The target is a bacterial thioesterase domain-containing protein, possibly a single domain of it.

Target sequence: MTIKEFFKNDRYAALSGVELLEAAPGAAKARMEVRDMHLNAGNVVQGGAIFTLADLTFGAAVNAYGNWAVSVETSIRYFQGVSTGTLFAEARAVHVHRKLATFEVTVTNEKEELIALFTATAYRKKNVLPFA

Starting antibody Fv, numbered sequentially along each chain: VH: EVQLQESGPSLVKPSQTLSLTCSVTGDSVTRKSWSWIRKFPGNKLEYMGYIRPSGGTVYHPSLKSRISITRDTSKNQYYLQLNSVTTEDTATYYCASGGMAVWGAGTTVTVSS VL: DIVLTQSPATLSVTPGDSVSLSCRASQSNSDGFHWYQQKSHESPRLLIKYISERQSGIPSRFSGSGSGTDFTLSINSVETEDFGMYFCQQRSFDRTTFGGGTKLEIK

The predicted pose of the binder on its target:
Amino acid sequence: MTIKEFFKNDRYAALSGVELLEAAPGAAKARMEVRDMHLNAGNVVQGGAIFTLADLTFGAAVNAYGNWAVSVETSIRYFQGVSTGTLFAEARAVHVHRKLATFEVTVTNEKEELIALFTATAYRKKNVLPFA
Amino acid sequence: EVQLQESGPSLVKPSQTLSLTCSVTGDSVTRKSWSWIRKFPGNKLEYMGYIRPSGGTVYHPSLKSRISITRDTSKNQYYLQLNSVTTEDTATYYCASGGMAVWGAGTTVTVSS
Amino acid sequence: DIVLTQSPATLSVTPGDSVSLSCRASQSNSDGFHWYQQKSHESPRLLIKYISERQSGIPSRFSGSGSGTDFTLSINSVETEDFGMYFCQQRSFDRTTFGGGTKLEIK
């Protein structure tokens, strides 16, 4: 089972249309096509949808080390709204220690403009993942 | 409309440092990822690395010990520095947006004594 | 590193012909697979992103397909402006690589 196949089983991310493009230890890319279901009452993408994209991308990058990891803290800052097109996320490790790992995820639109910046710290468990 | 233009020396001596500038117009250097790519004689393209909106950098492993990508927000420019060059670093150097949808015109650099 | 092998190295055609350019990856990868055109004395131009999605402004005669390790760029009814070099690319962060290129030239 590949890491990409494993993460297709994230039911909430799958419902939101998040597609993992690539994952490696400390790095991942994903995208999400904006659909009507993502829009808030003002017809812009809800912050929670953007968060879901960033969170799956972070999860792929941190779990690609082969051990199960769980989020301890996340933070997201939104820079501009979006209503159409495709959003792209790229996760990169900032600091990886035996028990804790800190990541940054950038979310961009099709013009590569910064939509959101996400950071997270994960706790790395000893449990081994099936794709490891 | 985003436009990119490379500038720097066309000739560098072996063992010296190659320094190139990419001037960005039509967007902020801090709002995108920005890349450096080079094309060797014989049409071989090599992705060198990129700088993220946060300022974090990602480099090709073969260059990691000698490459640096930086930026200057006040000038809206980003830079390539490649240390300890050899004749094998002779190439046309391109700056590009992170998704490589927009490229500069390229600048040819020859490494020769 | 994922090695991309493009074939043929050179393809000689008459305008109006339809052609296919091949790119084979040394191992299966994600959907991060792209095609570029480079004409003489010009910078590369992104044609196709994510296997089959045309970049904005690219004529509909260009299309991409493939999966696994085998990818194809198709040009339906080649025009005189299409002659030049074509490169495939796979993106994998610090290990992004390009193919060696296919030269499309007039017969």
């Amino acid at each position: 089972m590949t890491i990409k196949e494993f993460f297709k089983n994230d039911r909430y991310a799958a419902l939101s249309g998040v597609e993992l493009l690539e994952a490696a230890p400390g790095a991942a890319k994903a995208r999400m096509e904006v659909r009507d279901m993502h829009l808030n009452a003002g017809n812009v993408v809800q912050g929670g949808a953007i968060f879901t994209l960033a969170d799956l991308t972070f999860g792929a990058a941190v779990n690609a080390y082969g051990n199960w990891a769980v989020s301890v803290e996340t933070s997201i800052r939104y820079f501009q709204g979006v209503s159409t097109g495709t959003l792209f996320a790229e996760a990169r490790a900032v600091h990886v220690h035996r028990k804790l790992a800190t990541f940054e995820v950038t979310v961009t639109n099709e013009k590569e403009e910064l939509i959101a910046l996400f950071t997270a710290t994960a706790y790395r468990k000893k449990n081994v993942l099936p794709f490891a | 409309e985003v436009q990119l233009q490379e500038s720097g020396p066309s000739l560098v001596k072996p063992s010296q440092t190659l320094s190139l500038t990419c001037s960005v117009t039509g967007d902020s250097v801090t709002r995108k990822s920005w890349s450096w790519i080079r094309k060797f004689p014989g049409n071989k393209l090599e992705y060198m690395g990129y700088i993220r909106p946060s300022g974090g950098t990602v480099y090709h492993p073969s260059l990691k010990s000698r490459i640096s990508i930086t930026r200057d927000t006040s000038k809206n420019q980003y830079y390539l520095q490649l240390n300890s060059v050899t004749t094998e670093d002779t190439a046309t150097y391109y700056c590009a947006s992170g998704g490589m949808a927009v490229w500069g015109a390229g600048t040819t650099v020859t490494v020769s004594s | 590193d994922i090695v991309l092998t493009q074939s043929p190295a050179t393809l000689s055609v008459t305008p109006g012909d339809s052609v296919s350019l091949s790119c084979r990856a040394s191992q299966s990868n994600s959907d991060g697979f792209h095609w570029y055109q480079q004409k003489s004395h010009e910078s590369p131009r992104l044609l196709i992103k994510y296997i089959s999605e045309r970049q904005s402004g690219i004529p509909s005669r260009f299309s991409g397909s493939g999966s696994g390790t085998d990818f194809t760029l198709s040009i339906n009814s080649v025009e005189t402006e299409d002659f030049g070099m074509y490169f495939c690319q796979q993106r994998s962060f610090d290990r992004t690589t390009f193919g060696g290129g296919t030269k499309l030239e007039i017969k």

All structures and binding effects described here are computed, and none has been tested by experiment.

What happens with D to E at light-chain position 31, where the aspartate forms a salt bridge with target K4 but sits near the like-charged E19? The substitution is computed to be about neutral, so the starting design stays. The longer glutamate only grazes target K4 and L21, perhaps giving up an attraction and a repulsion together.

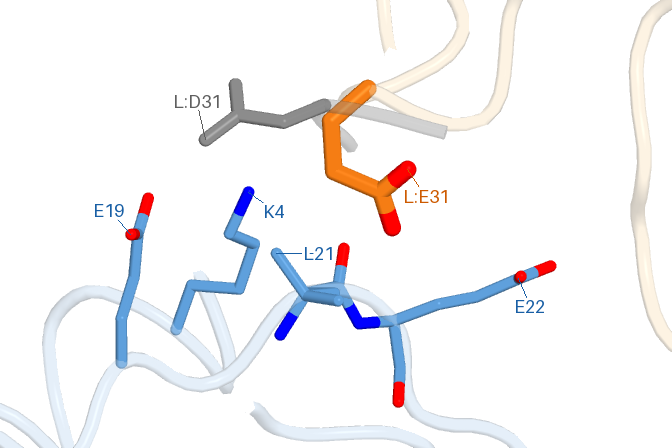
D to E at light-chain position 31, with the old side chain in gray, the new one in orange, and target K4, E19, L21 and E22 in blue. Dashes in these pictures mark polar contacts in a single prediction; the text counts only contacts that most of the models share.

What about Y to N at heavy-chain position 50 together with G to H at heavy-chain position 99? Y50 rests against target E90 and hydrogen-bonds to it, while the G99 backbone bonds to target E112. The pair is predicted to destabilize the complex severely and is dropped. No reliable pose emerges, and neither substitution can be blamed alone.

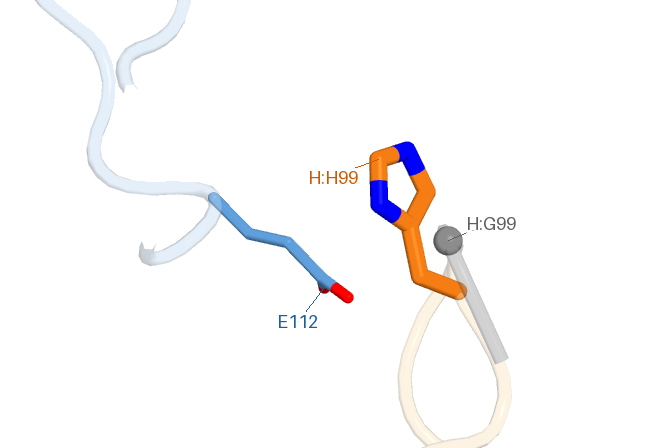
G to H at heavy-chain position 99, beside target E112.

How does the heavy chain take P to G at position 53 with G to S at position 99? The proline lies against target L114, and the glycine has its backbone bond to target E112. This round is computed to be unfavorable. Replacing a rigid proline may loosen the loop, but the modeled pose is too uncertain to support an explanation.

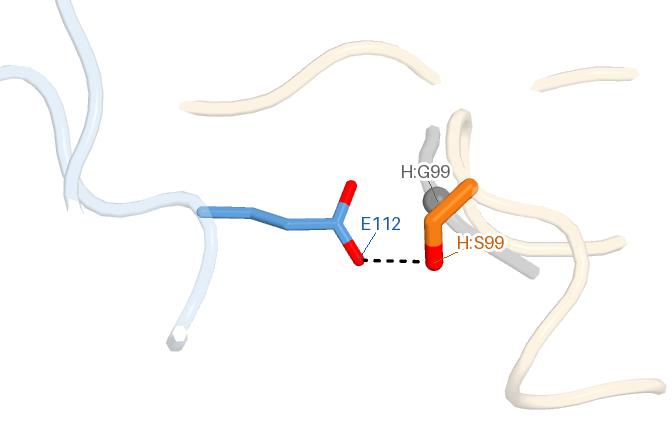
G to S at heavy-chain position 99, beside target E112.

What does Y to F at heavy-chain position 50 do, removing only the hydroxyl that bonds to target E90? It is computed to be strongly unfavorable, and the starting design remains the best so far. The variant cannot be placed on the target with confidence, so whether that lost bond is the cause stays open.

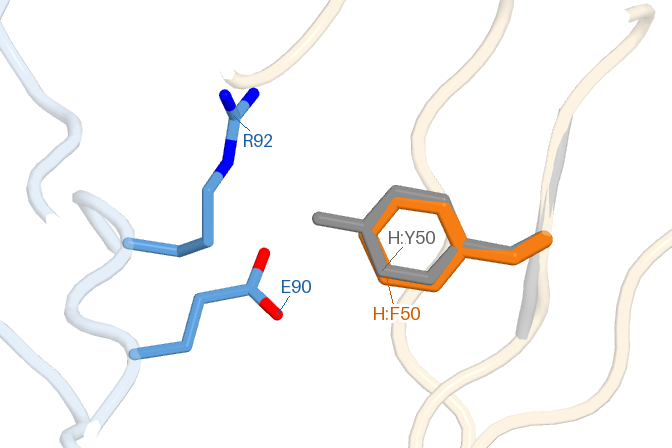
Y to F at heavy-chain position 50, laid onto the earlier design's pose near target E90 and R92.

Does K to R at heavy-chain position 32 make a difference? The lysine hydrogen-bonds to the backbone of target K111 and leans on E112. The substitution is predicted to stabilize the complex, giving a new best design so far. Arginine makes the same contacts, so they do not explain the gain, though its broad guanidinium group may suit this acidic loop.

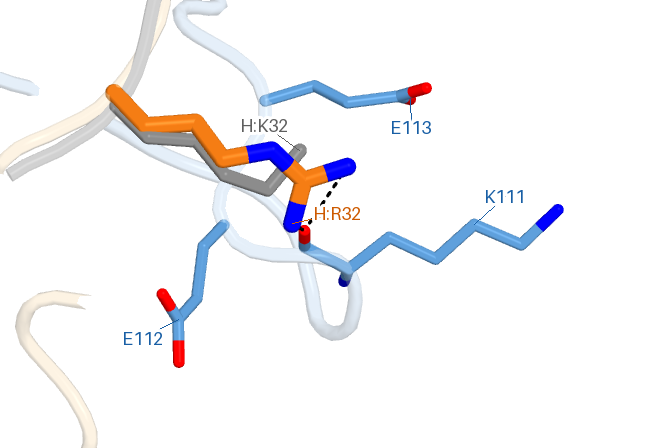
K to R at heavy-chain position 32, with target K111, E112 and E113.

What follows from V to I at heavy-chain position 58 and G to W at heavy-chain position 99? The valine touches target R92, and the glycine offers only its backbone to target E112. Together they are computed to be favorable, and both carry forward. I58 still touches R92, while W99 keeps the backbone bond and spreads over target F88, T108, N109, E110 and E112. That added surface is a plausible reason, although the isoleucine may also contribute.

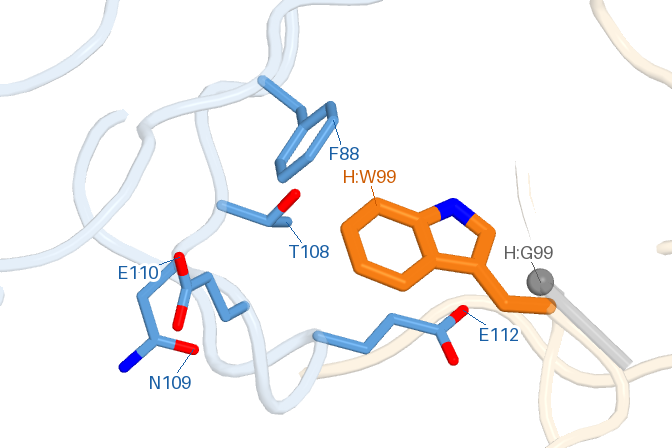
G to W at heavy-chain position 99, with target F88, T108, N109, E110 and E112.

How about R to S at heavy-chain position 31, where the arginine now only brushes target E112, E113 and L114? The result is computed to be unfavorable, so arginine stays. Serine makes a backbone-to-backbone hydrogen bond with L114, which does not account for the setback. The positive charge may have been useful at a distance, given the nearby glutamates.

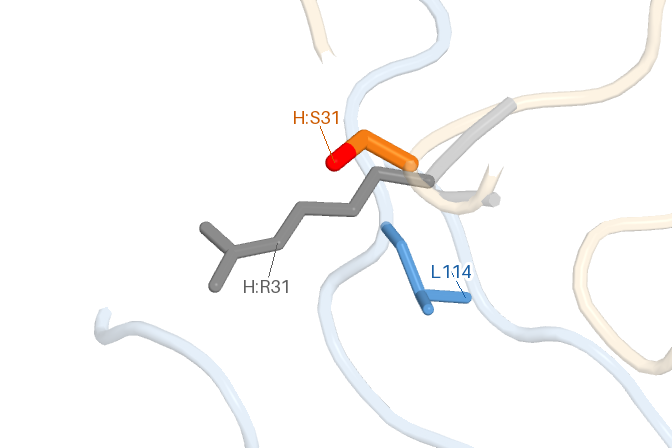
R to S at heavy-chain position 31, beside target L114.

What comes of pairing G to R at heavy-chain position 98 with F to L at light-chain position 93? The glycine backbone bonds to target E112, and the phenylalanine covers target E22, A27, A28 and K29. The pair is predicted to stabilize the complex and joins the best design so far. Heavy-chain R98 keeps the backbone bond and adds a salt bridge to target E90, despite the positive R92 nearby. Light-chain L93 covers the old patch, reaches target R92, and forms backbone hydrogen bonds to E22 and R92. Either substitution could be responsible.

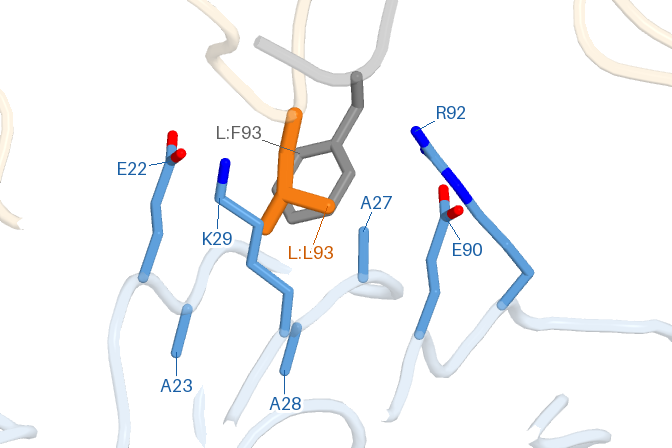
F to L at light-chain position 93, with target E22, A23, A27, A28, K29, E90 and R92.

What does a charge reversal do, R to E at light-chain position 91? The arginine hydrogen-bonds to target K29 through its backbone. The reversal is computed to be favorable and is kept. Glutamate lies against K29 and forms a salt bridge with it, while light-chain D31 loses its own bridge to that lysine. Facing K29 with an opposite charge probably helps, as may a new salt bridge between heavy-chain R32 and target E113.

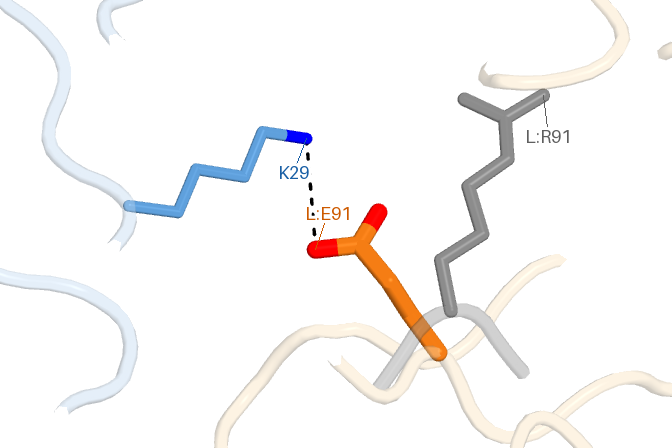
R to E at light-chain position 91, beside target K29.

And Y to E at light-chain position 50? The tyrosine sits against target L21, R31 and F88 and hydrogen-bonds to K29. Glutamate is predicted to destabilize the complex and is set aside. It hardly reaches target R31 and F88, and salt bridges from light-chain K49 to target E110 and light-chain E53 to target R31 disappear. This partly hydrophobic patch seems to prefer a broad ring.

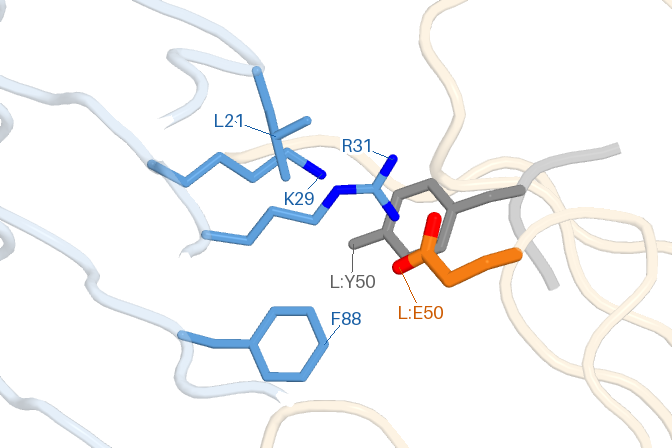
Y to E at light-chain position 50, with target L21, K29, R31 and F88.

What if the heavy chain reverts, R to G at position 98? The arginine pairs with target E90, sits near R92 and bonds through its backbone to E112. The reversion is computed to be strongly unfavorable, so R98 stays. Glycine retains only the backbone bond, and neighboring contacts shift. Because this round isolates the arginine, it suggests that the side chain matters, probably through its salt bridge to E90.

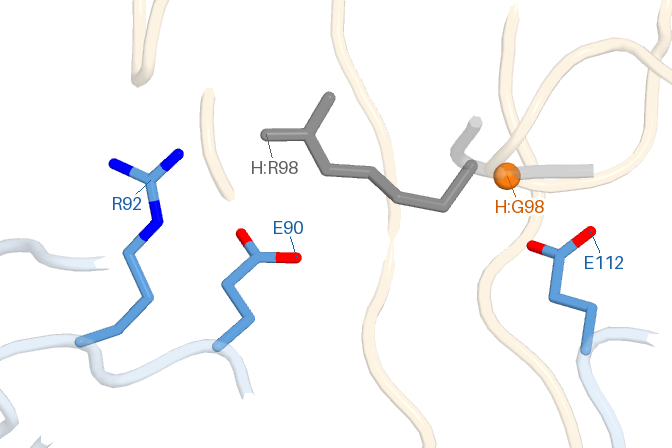
R to G at heavy-chain position 98, with target E90, R92 and E112.

How does S to D at heavy-chain position 54 fare, where serine hydrogen-bonds to target E104? It is predicted to destabilize the complex. Aspartate touches E104 without that bond, and repulsion between the two carboxylates is the likely cost.

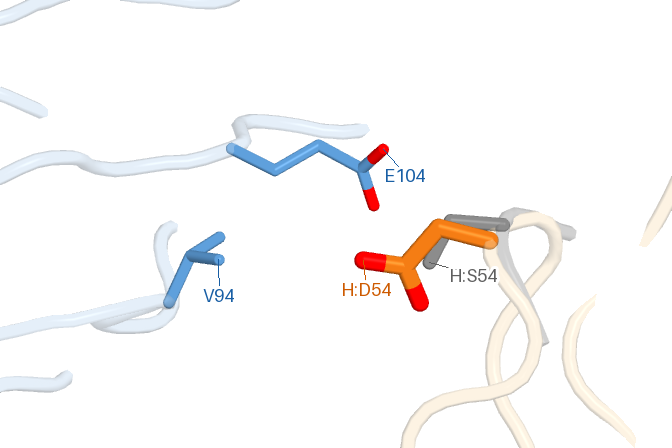
S to D at heavy-chain position 54, with target V94 and E104.

What is the effect of R to F at heavy-chain position 52? The arginine lies along target R92 and E104 and forms a salt bridge with the latter. The substitution is computed to be unfavorable. Phenylalanine touches target E90, R92 and E104, but a neutral ring apparently cannot replace charge pairing on so polar a surface.

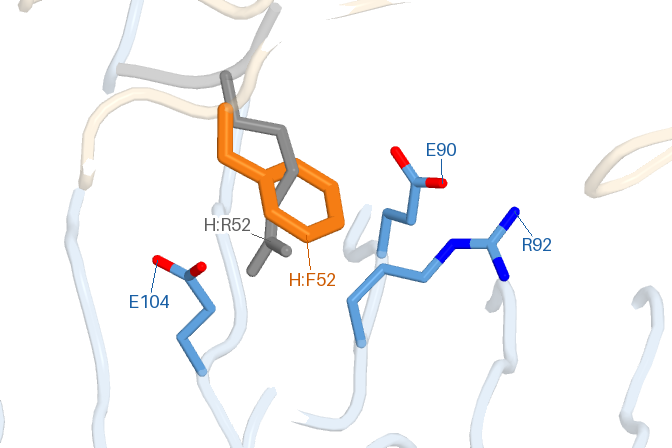
R to F at heavy-chain position 52, with target E90, R92 and E104.

What about Y to R at heavy-chain position 50, whose tyrosine now hydrogen-bonds to both target E90 and R92? Arginine is predicted to destabilize the complex sharply. It gains a salt bridge to E90 but comes close to R92. With heavy-chain R52 and R98 already nearby, the site may be overcrowded with positive charge.

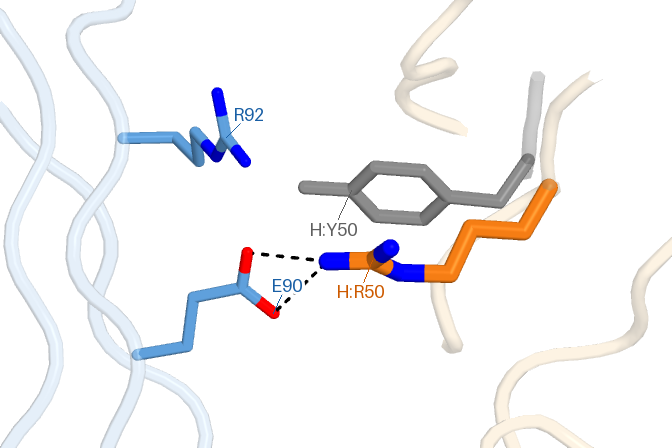
Y to R at heavy-chain position 50, with target E90 and R92.

How does Y to S at heavy-chain position 50 compare, starting from the same bonds to target E90 and R92? Predicted stability is about unchanged, and tyrosine is retained. Serine makes no lasting target contact, so those bonds appear dispensable in this design. The contacts do not explain why serine is tolerated when phenylalanine, tried in the starting design, is not.

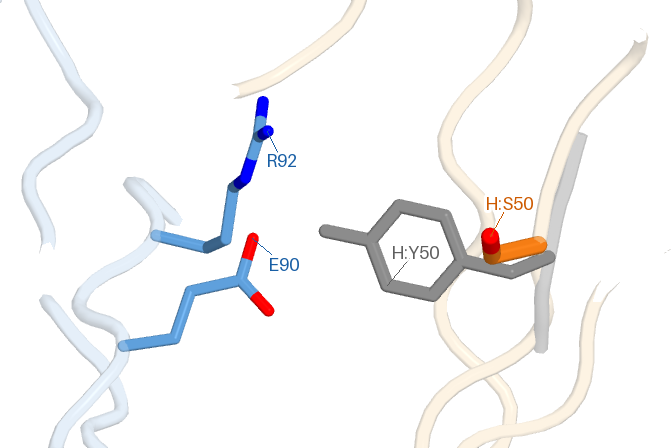
Y to S at heavy-chain position 50, with target E90 and R92.

What do R to Y at heavy-chain position 32 and D to N at light-chain position 94 do together? The arginine bonds to the backbone of target K111, touches E112 and pairs with E113, while the aspartate pairs with target R92. The round is computed to be roughly neutral, and neither is adopted. Tyrosine rests on E112 and E113, and asparagine hydrogen-bonds to R92. These contacts may stand in for the salt bridges, or opposing effects may cancel.

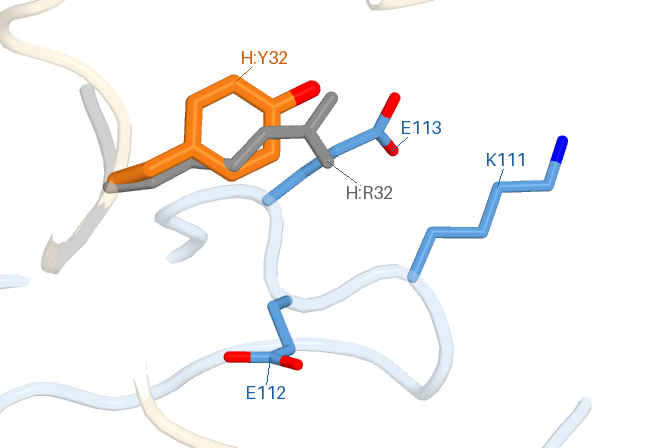
R to Y at heavy-chain position 32, with target K111, E112 and E113.

Where does R to L at heavy-chain position 31 lead, combined with L to I at light-chain position 93? The arginine shares a backbone bond with target L114. The light-chain leucine covers target E22, A23, A27 and A28, with backbone bonds to E22 and R92. Little change in stability is predicted, so the best design so far stands. Heavy-chain L31 touches target F79 instead, possibly offsetting the loss of arginine, while light-chain I93 keeps the backbone bonds and similar packing.

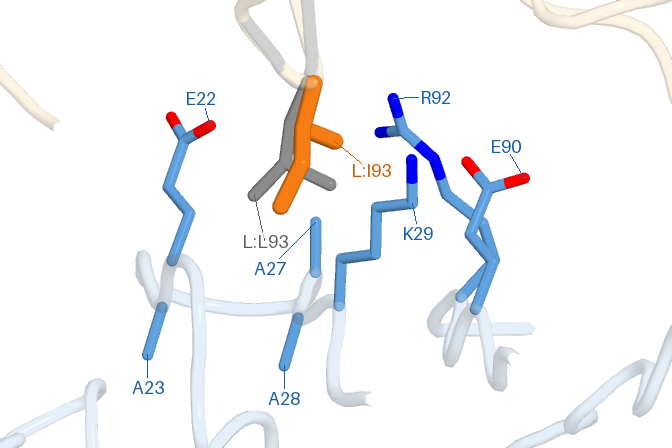
L to I at light-chain position 93, with target E22, A23, A27, A28, K29, E90 and R92.

The best design overall comes from the round that introduces light-chain E91. It also carries light-chain L93 and heavy-chain R32, I58, R98 and W99, and is computed to be far more favorable than the start.

Its sequence: VH: EVQLQESGPSLVKPSQTLSLTCSVTGDSVTRRSWSWIRKFPGNKLEYMGYIRPSGGTIYHPSLKSRISITRDTSKNQYYLQLNSVTTEDTATYYCASRWMAVWGAGTTVTVSS VL: DIVLTQSPATLSVTPGDSVSLSCRASQSNSDGFHWYQQKSHESPRLLIKYISERQSGIPSRFSGSGSGTDFTLSINSVETEDFGMYFCQQESLDRTTFGGGTKLEIK

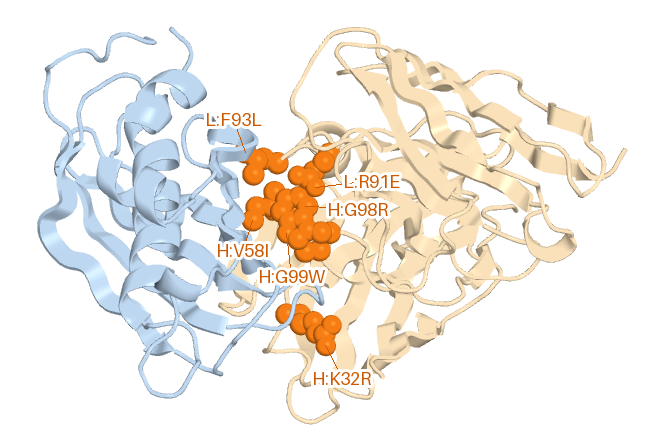
The whole final complex, with the target in pale blue, the binder in pale orange and side chains that differ from the start as orange spheres.

For this target, the predictions favor charges matched site by site. The heavy chain does well with arginines at 98, 52 and 32, facing target E90, E104 and E113, and with backbone hydrogen bonds from positions 98 to 101 around target E112. The light chain benefits from glutamate at 91, opposite target K29, and from tyrosine at 50, over target L21 and F88. Heavy-chain W99 and I58 and light-chain L93 supply hydrophobic packing, though each enters as part of a pair and its individual worth is uncertain.

The predictions argue against an acid at heavy-chain 54 or light-chain 50, and against trading heavy-chain arginines for glycine at 98, phenylalanine at 52 or serine at 31. At heavy-chain 50 they favor tyrosine or serine over phenylalanine or arginine, a reminder to weigh any new salt bridge against the charges around it.